# Mutating a nanobody against a dinitrogenase cofactor biosynthesis domain

The starting design is a 113-residue nanobody (VHH) that meets its target mainly through CDR1 and CDR2. The target is a dinitrogenase iron-molybdenum cofactor biosynthesis domain-containing protein from Bacteroidota. Every structure and binding outcome described here comes from computation, not experiment.

Target sequence: MTKVAIPIEKDCLSTHFGLCSHYVVFTIEKSKVVEKVKVKPDFTAIEEFPQWLIGMGVTDVVTYKINPVLIPEFIKSKINVFVGTNQIAPDLLVADYINGKLKSNEEILNS

Starting nanobody: QVQLVESGGGLVQPGRSLRLSCAASGYSSNISQMAWYRQAPGKQRELVASILFSRYTDYADSVKGRFTISRDNGKNTVYLQMNSLKPEDTAVYYCNVRYRDYWGQGTQVTVSS

Co-folded model of the target and the binder:
């Protein structure tokens, strides 16, 4: 079972993980979305994100930018990370994910 | 369906090097994390090395300083450079797309005089 978390701002992928209005979490089974939930953390400290995602059973994060301090923590927590993806609506991003069309750009981590 | 194909295994003498490759087909986008595992006879499969994107690497203590995992940008290929090979490195080596149950058939590495 796959759970994909996407940070949202103005109905599209937020520019920054952790600096967004909310998150959408998609549950995927057998290449189909079986659940879509809107969630918002009740904390502000960046170091709480790994445990929050683990607690929801999140397996994948799709984002544009992310504070690089989180990447080692996501690796340690067995959470896949995709960065620099197209800033489009979450339903389109998860469709790209399911269809193997999600384009990640690690050069975003160099800025 | 994702298919992973390992290559580059063989029989080598201790102290020599091998370079393993893993090509993923059926994927048209970036794969997040890739890993190499190995399984020696009578032992459990163990993580050897992992890589996220082309830069965030981790290694088993037994291979640190001798093995290097790498990945070409824009290719669905991951490599394992194995230097200073020892008899205890003898195993079948498997590549894997982390947190997806996609495994290759493996490639045999035998280190023996």
């Amino acid at each position: 079972m796959t759970k994909v978390a996407i940070p949202i701002e103005k109905d599209c992928l937020s520019t920054h993980f952790g600096l967004c209005s909310h998150y959408v979490v998609f549950t995927i089974e057998k290449s189909k979305v079986v659940e879509k939930v809107k969630v918002k953390p009740d904390f502000t400290a960046i170091e709480e994100f790994p445990q929050w995602l683990i607690g929801m059973g999140v397996t994948d994060v799709v984002t544009y930018k992310i504070n690089p301090v989180l990447i080692p923590e996501f690796i340690k927590s067995k959470i896949n990370v995709f960065v620099g993806t197209n800033q489009i609506a979450p339903d389109l991003l998860v469709a790209d994910y399911i269809n193997g069309k999600l384009k990640s750009n690690e050069e975003i981590l160099n800025s | 369906q994702v298919q992973l194909v390992e290559s580059g295994g063989g029989l080598v003498q201790p102290g020599r090097s091998l370079r393993l490759s893993c090509a993923a087909s059926g994927y048209s986008s970036n794969i997040s994390q890739m890993a190499w595992y190995r399984q020696a006879p009578g032992k459990q499969r163990e993580l050897v090395a992992s890589i996220l994107f082309s830069r965030y690497t981790d290694y088993a203590d037994s291979v640190k300083g001798r093995f290097t995992i790498s990945r070409d940008n824009g290719k669905n290929t991951v490599y394992l450079q194995m230097n200073s090979l020892k008899p205890e490195d003898t195993a079948v080596y498997y590549c894997n797309v982390r947190y997806r149950d996609y495994w290759g058939q493996g490639t045999q590495v035998t280190v023996s005089s």

Residues are numbered sequentially along each chain, not by an antibody scheme. In CDR1, Asn30 touches target Ser104, while Ser32 lies against a target strand at Asn80, Val81 and Phe82. In CDR2, Leu52, Phe53 and Tyr56 cover a hydrophobic patch of target Ile71, Ile75, Val81, Val83 and Leu109, and Ser54 and Arg55 bond to target Glu106. In CDR3, Tyr99 and Arg100 reach target Lys78 and Tyr97, respectively.

Each candidate is built on and compared with the incumbent, the best design so far.

## 1. F53M/R55M/Y56R

Variant F53M/R55M/Y56R is predicted to be strongly affinity-lowering and is set aside. It has no reliable pose. The mutations remove two aromatic rings from the target's hydrophobic patch, along with the salt bridge from binder Arg55 to target Glu106. A charged arginine probably suits that patch poorly, but the three effects cannot be separated.

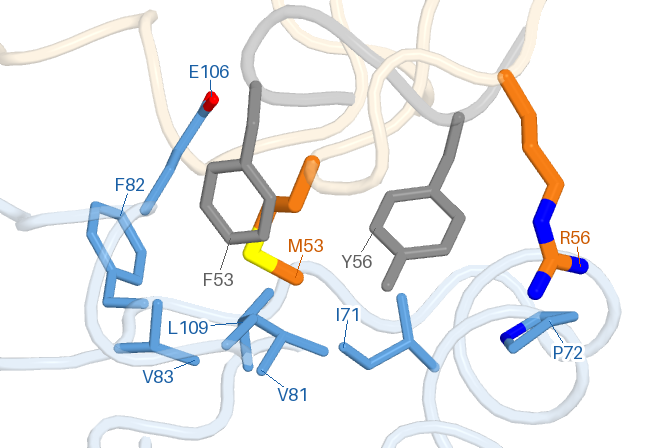
F53M and Y56R near target Ile71, Val81, Val83, Glu106 and Leu109, with old side chains gray, new ones orange and target residues blue. Here and below, any dashes link polar atoms that lie close in one sampled model; the text follows the consensus of the predictions, so the two can differ.

## 2. S29N/N30S

If S29N/N30S were made, binding would probably be improved, and this candidate becomes the incumbent. Binder Ser29 only grazed target Gly100, whereas Asn29 rests on target Tyr97. Binder Ser30 trades the old Ser104 contact for packing on target Phe82, Tyr97, Gly100 and Leu102, with hydrogen bonds to the backbone of Asp96, Tyr97 and Leu102. The smaller residue may let CDR1 settle closer, although the credit belongs to the pair.

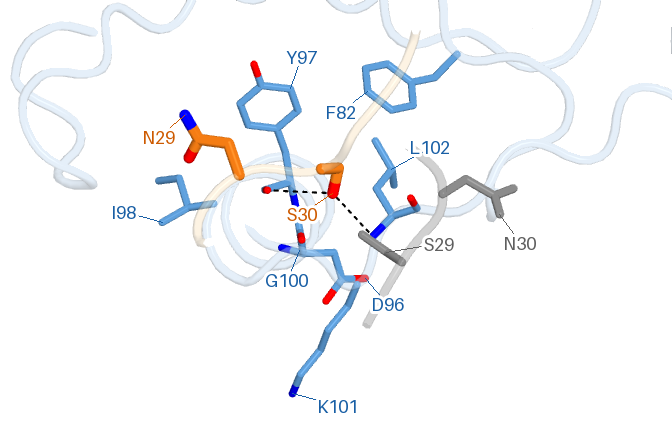
S29N and N30S near target Phe82, Asp96, Tyr97, Gly100 and Leu102, with the old binder laid onto the new pose.

## 3. S30R/Q33N/Y56R

The S30R/Q33N/Y56R variant is predicted to be a much weaker binder than the incumbent, and it cannot be placed with confidence. Arginine replaces both the closely fitted binder Ser30 and the Tyr56 ring that covers target Ile71 and Leu109. Q33N shortens a side chain that hydrogen-bonds to target Asn80. Crowding at position 30 and charge at position 56 are both plausible causes.

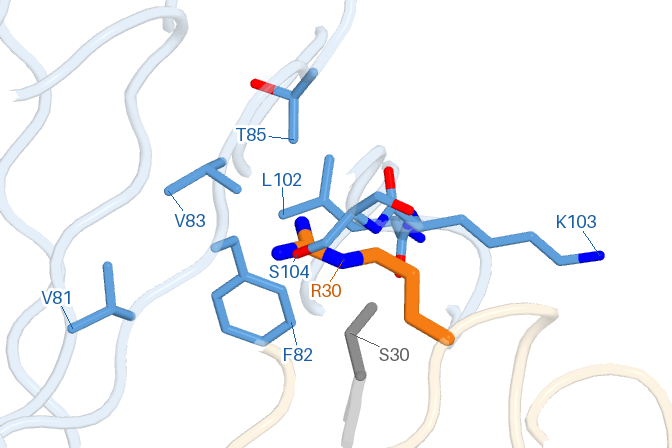
S30R near target Phe82, Leu102, Lys103 and Ser104, with the variant laid onto the earlier design's pose.

## 4. S28A/S30I/R55S

For S28A/S30I/R55S, the computed verdict is highly detrimental. None of the new residues keeps a stable target contact. The binder loses the Ser30 hydrogen bonds and the Arg55 links to target Glu106 and Asn110, whereas Ser28 had little to lose. Binder Asn29 moves from target Tyr97 to Lys103, suggesting that CDR1 is displaced, perhaps by the branched isoleucine.

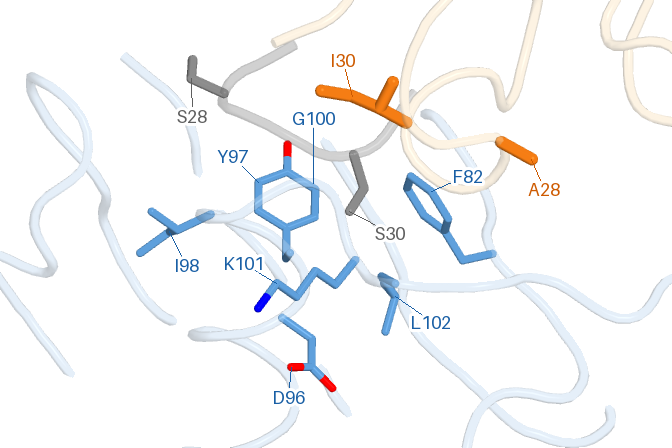
S28A and S30I near target Phe82, Tyr97, Gly100 and Leu102.

## 5. S54Y/R55H/R100F

Variant S54Y/R55H/R100F is modelled as sharply affinity-lowering, with no dependable pose. In the incumbent, binder Ser54 and Arg55 hold target Glu106, while binder Arg100 forms a salt bridge with target Asp60 and a hydrogen bond to Tyr97. Rings that are mostly uncharged are likely poorer partners for these carboxylates, though no single mutation is isolated.

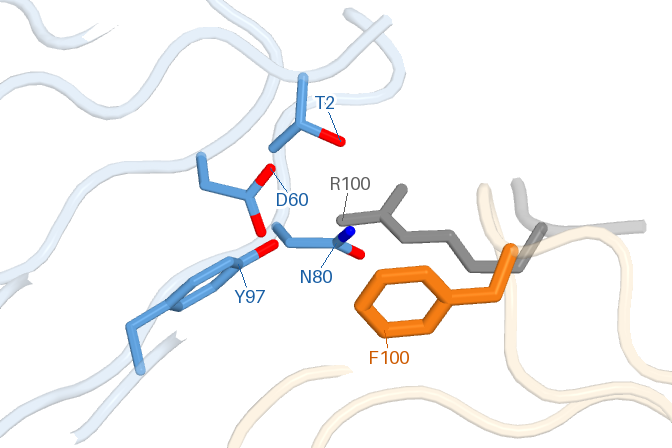
R100F near target Thr2, Asp60, Asn80 and Tyr97, with the variant laid onto the earlier design's pose.

## 6. N29I/S30I/S54K

If N29I/S30I/S54K were made, binding would be expected to suffer severely. No credible complex emerges. The isoleucines replace polar binder residues beside target Tyr97, and their side chains cannot form hydrogen bonds. Lys54 might seem to suit target Glu106, but it is far longer than the serine bonded there, and any benefit is invisible in this combination.

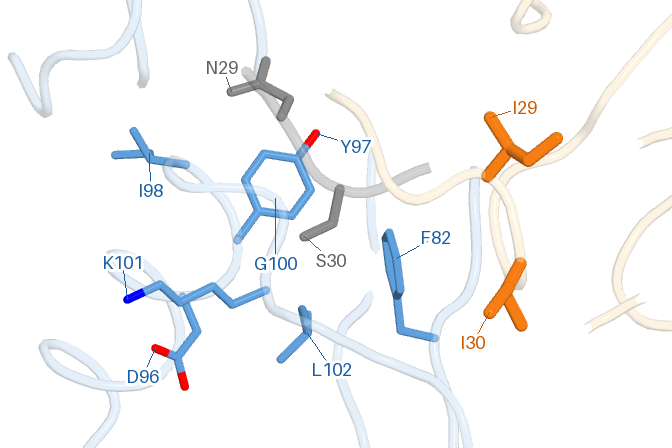
N29I and S30I near target Phe82, Tyr97, Gly100 and Leu102, with the variant laid onto the earlier design's pose.

## 7. Y56H

The Y56H variant is computed to bind far more weakly than the incumbent. This mutation alone leaves the binder without a trustworthy pose. Tyr56 lies on target Ile71 and Leu109, and the smaller, more polar histidine presumably covers these aliphatic side chains less well. That reading also fits both Y56R candidates.

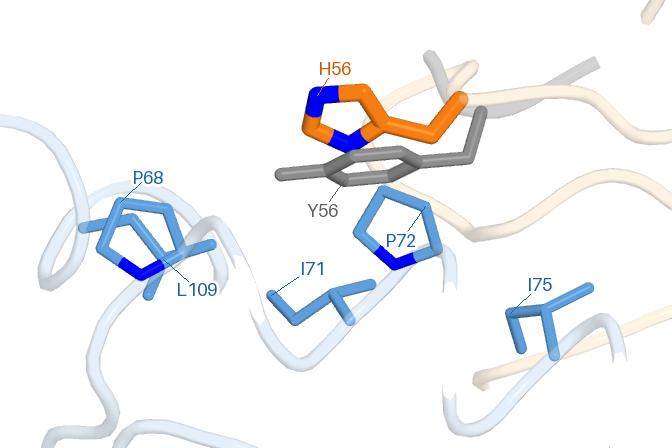
Y56H near target Pro68, Ile71, Pro72, Ile75 and Leu109.

## 8. I31N

The predicted verdict on I31N is detrimental. Binder Ile31 makes only marginal contact with target Phe82, and Asn31 gains a hydrogen bond to the backbone of target Ser104. However, binder Asn29 leaves target Tyr97, Ser30 stops packing on Phe82, and Arg100 loses its salt bridge to Asp60. The new bond seems to cost more than it returns, possibly because isoleucine helps shape CDR1.

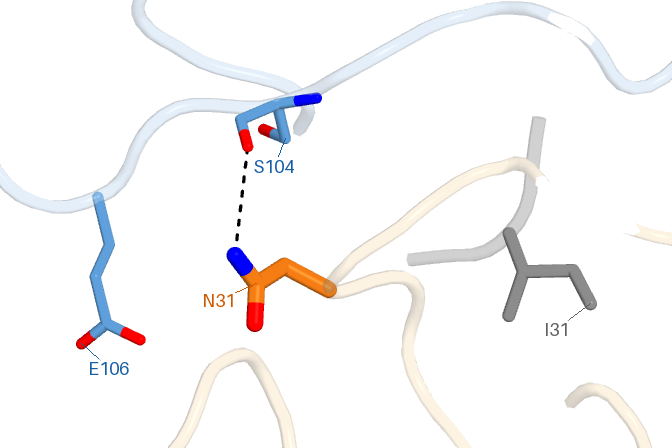
I31N near target Ser104 and Glu106, with the old binder laid onto the new pose.

## 9. N29I

Variant N29I is predicted to lower affinity greatly, and its placement on the target is unreliable. Binder Asn29 rests on target Tyr97, a contact that isoleucine might be expected to keep, so the packing does not explain the result. The polar amide or the unbranched shape may matter to the loop. This mutation could by itself account for the outcome of candidate 6.

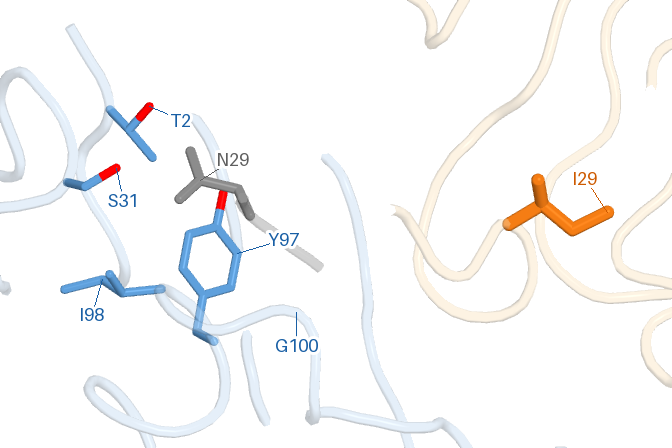
N29I near target Tyr97, Ile98 and Gly100, with the variant laid onto the earlier design's pose.

## 10. S28Y/S32T

If S28Y/S32T were made, binding would probably be badly compromised. Binder Tyr28 finds no lasting partner. Thr32 still touches target Phe82 but loses the serine's packing on Asn80 and its hydrogen bond to the Val81 backbone. Binder Asn29 again shifts from target Tyr97 to Lys103, and framework Asn73 gains a bond to target Glu106. Added bulk at either position may unseat CDR1.

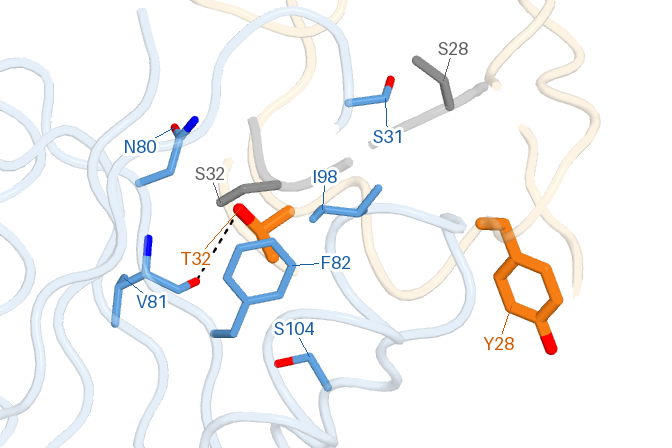
S28Y and S32T near target Asn80, Val81, Phe82, Ile98 and Ser104.

## 11. S32M

The S32M variant is a weaker predicted binder than the incumbent. Binder Met32 keeps contact with target Phe82 but gives up Asn80 and the hydrogen bond to the Val81 backbone. Threonine lost the same contacts despite having a hydroxyl, so this strand appears to favor small size as well as hydrogen bonding.

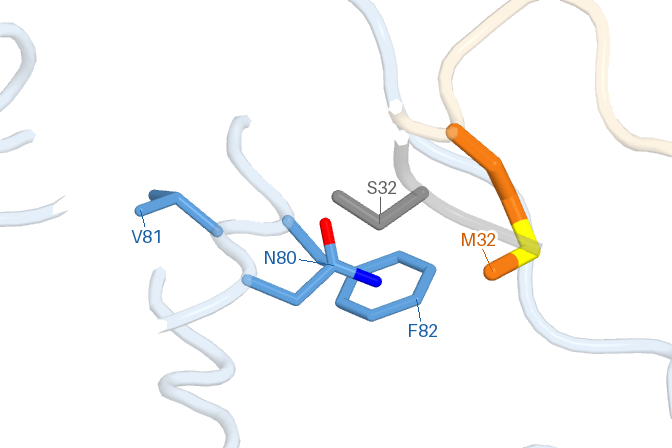
S32M near target Asn80, Val81 and Phe82.

## 12. N29D/R100Y

For N29D/R100Y, the modelled effect is very detrimental, and no convincing pose is found. Binder Asp29 keeps the shape of asparagine but brings a negative charge beside target Tyr97 and cannot donate a side-chain hydrogen bond. Binder Tyr100 cannot reproduce the arginine's salt bridge to target Asp60. Either change could be responsible.

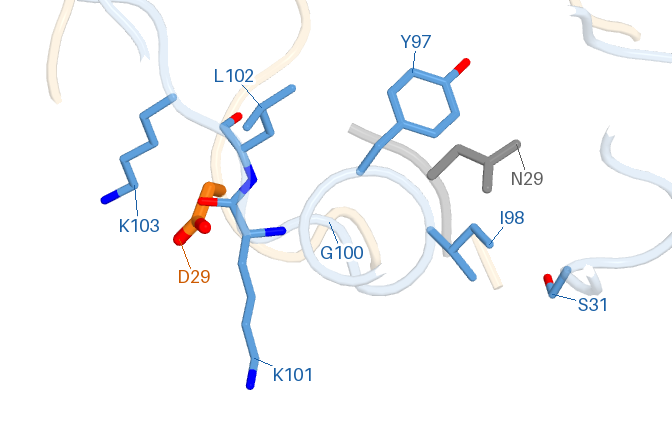
N29D near target Tyr97, Gly100, Lys101 and Leu102, with the variant laid onto the earlier design's pose.

## 13. S28T/N29S

Variant S28T/N29S is computed to be affinity-lowering. Binder Thr28 makes no persistent contact. Ser29 gives up the asparagine's packing on target Tyr97 and instead hydrogen-bonds to the backbone of Gly100, Lys101 and Leu102, while binder Tyr27 gains contact with target Gly100. These gains apparently fail to offset the loss at Tyr97, though Thr28 may also contribute.

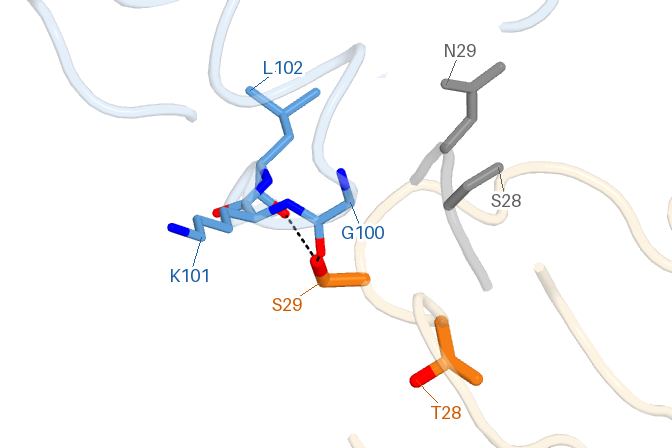
S28T and N29S near target Gly100, Lys101 and Leu102, with the old binder laid onto the new pose.

## 14. L52F

If L52F were made, binding would likely be strengthened, and the mutation is carried into a new incumbent. Binder Leu52 touches only target Ile75, whereas Phe52 spans Ile71, Ile75 and Val81. The larger ring probably fills the hydrophobic patch more completely. Binder Ser30, Ser32 and Gln33 also gain contacts with target Lys103, Val81 and Ile75, respectively. Binder Arg100 loses its bonds to target Asp60 and Tyr97, so these appear dispensable here.

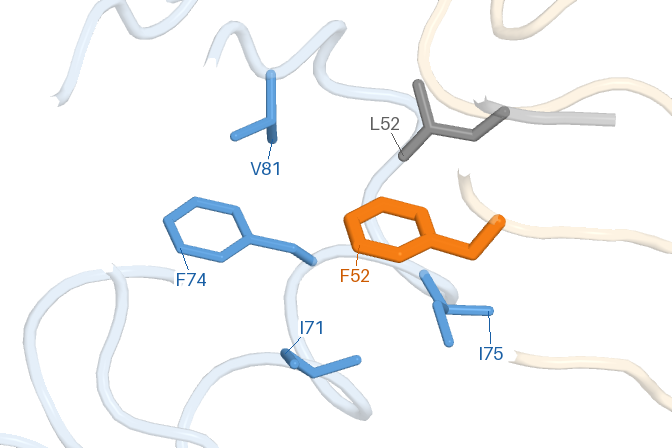
L52F near target Ile71, Phe74, Ile75 and Val81.

## 15. Q33N

The Q33N variant is predicted to bind about as well as the incumbent, so Gln33 stays. The shorter binder Asn33 keeps the hydrogen bond to the backbone of target Ile75 and loses only the packing against that residue. Either amide seems adequate, which makes Q33N an unlikely cause of the outcome of candidate 3, although the background differs.

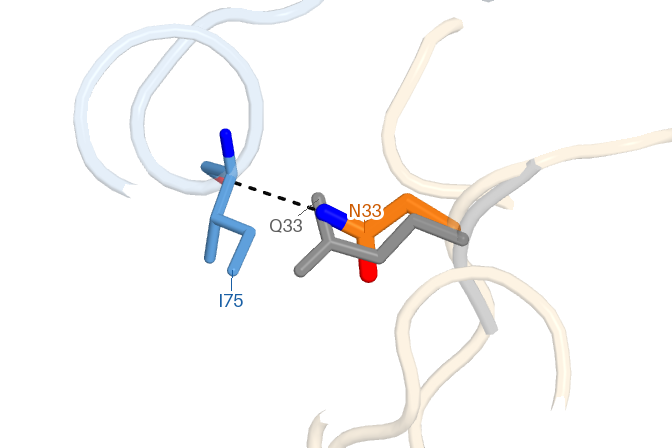
Q33N beside target Ile75.

## 16. Y27N/S28G/R98P

The computed verdict on Y27N/S28G/R98P is beneficial, and this candidate becomes the incumbent. Binder position 27 remains marginal to the interface. Ser28 had packed on target Gly100 and bonded to Lys103; now binder Gly28 and Asn29 both form backbone-to-backbone hydrogen bonds with Gly100. Glycine's flexibility may allow this approach.

Binder Pro98 packs on target Lys78, which Arg98 only brushed and Tyr99 now leaves. Binder Phe53 gains contact with target Val81, Gln33 loses its hydrogen bond to Ile75, and Arg55 exchanges its Glu106 salt bridge for a bond to the Leu109 backbone. The improvement cannot be assigned to any one mutation.

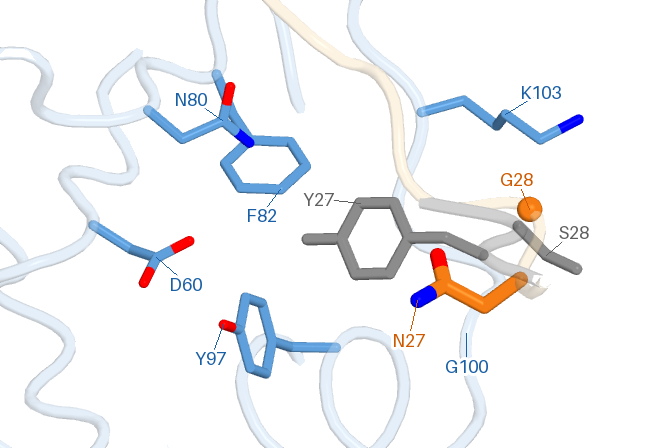
Y27N and S28G near target Asp60, Asn80, Phe82, Tyr97, Gly100 and Lys103.

## 17. S32D/S54A

Variant S32D/S54A is expected to reduce affinity substantially. Binder Asp32 abandons the serine's hydrogen bonds to target Asn80 and Val81 and bonds to Ser104 instead. Binder Ala54 has no hydroxyl and loses hold of target Glu106. Binder Phe53 and Pro98 also come away from target Val81 and Lys78. Disrupting two polar anchors together probably loosens the wider interface.

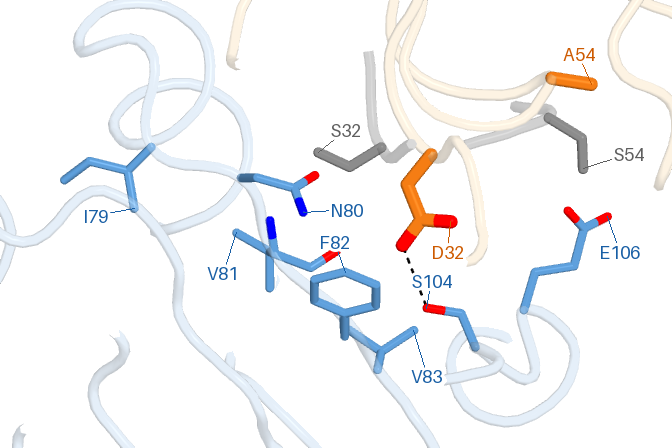
S32D and S54A near target Asn80, Val81, Phe82, Ser104 and Glu106.

## 18. N29S

If N29S were made, binding would probably be greatly impaired. Binder Asn29 now packs on target Phe82, Tyr97 and Gly100 and bonds to the backbone of Tyr97 and of the loop from Gly100 to Leu102. Ser29 keeps the loop bonds but loses Phe82 and Tyr97, suggesting that it is too short to span the site. Binder Gln33 and Phe53 lose packing on target Ile75 and Val81. Binder Arg55 regains its salt bridge to target Glu106, without rescuing the candidate.

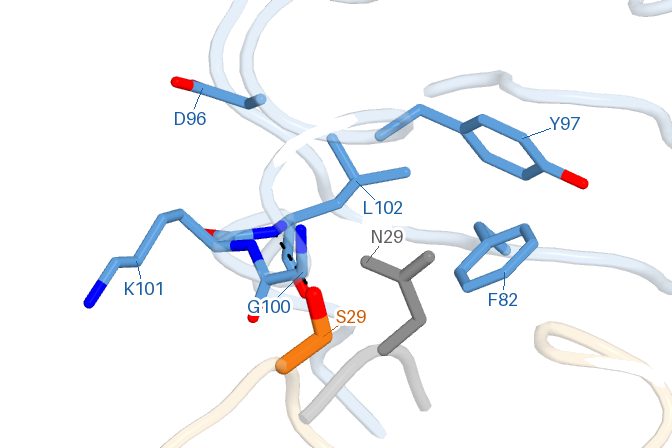
N29S near target Phe82, Tyr97, Gly100, Lys101 and Leu102.

## 19. N29S/R55L

The N29S/R55L variant is modelled as a weaker binder than the incumbent. Binder Ser29 touches target Phe82 this time but still misses Tyr97, and Phe53 again leaves target Val81. Binder Leu55 keeps the arginine's packing on target Leu109 while losing its hydrogen bonds to Leu109 and Asn110. The predicted loss is milder than for N29S alone, so leucine may partly compensate, although the contacts do not clearly show how.

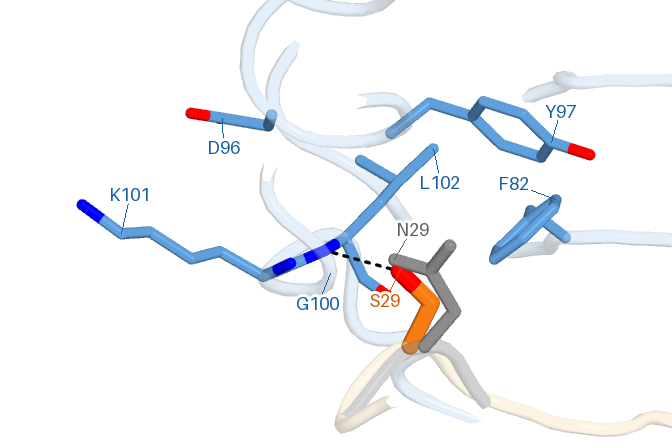
N29S, from the N29S/R55L candidate, near target Phe82, Tyr97, Gly100 and Leu102.

## The final design

The best design overall is candidate 16, which carries Y27N/S28G/S29N/N30S/L52F/R98P relative to the start. It is predicted to bind far better than the starting nanobody, and its interface is modelled with confidence.

Final nanobody: QVQLVESGGGLVQPGRSLRLSCAASGNGNSISQMAWYRQAPGKQRELVASIFFSRYTDYADSVKGRFTISRDNGKNTVYLQMNSLKPEDTAVYYCNVPYRDYWGQGTQVTVSS

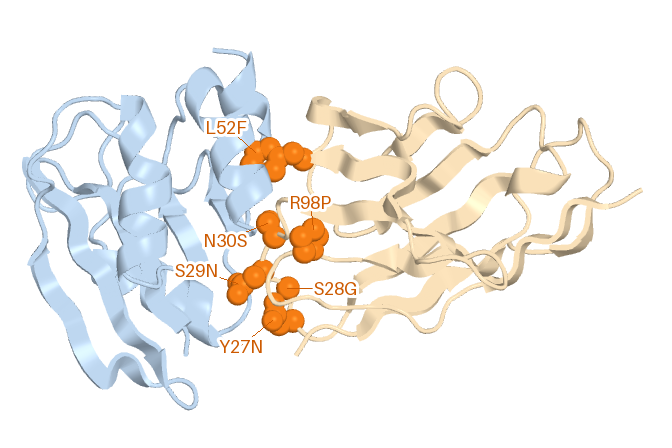
The whole final complex, with the target pale blue, the binder pale orange and the side chains that differ from the start as orange spheres.

## What the predictions favor against this target

At the target's strand from Asn80 to Phe82 and its segment from Tyr97 to Ser104, the predictions favor compact CDR1 residues that can bond to backbone. Binder Asn29 is best supported, since it reaches both Tyr97 and the adjoining loop, and isoleucine and serine each lower predicted affinity alone. Serine is favored at binder positions 30 and 32 and isoleucine over asparagine at 31. Gly28 fits well but is tested only in combination, and position 33 accepts either amide.

At the hydrophobic patch around target Ile71, Ile75, Val81, Val83 and Leu109, the predictions favor large aromatic side chains. Single mutations support binder Phe52 and Tyr56, and Phe53 sits on the same surface. Beside them, binder Ser54 bonds to target Glu106 and Arg55 to Leu109 and Asn110. CDR3 adds contacts through Pro98, Tyr99 and Arg100, whose individual worth is untested.

The predictions disfavor bulky or charged replacements for the CDR1 serines, and histidine or arginine at binder position 56. They also argue against accepting an extra hydrogen bond or salt bridge at the expense of packing on target Tyr97, Phe82 or Val81.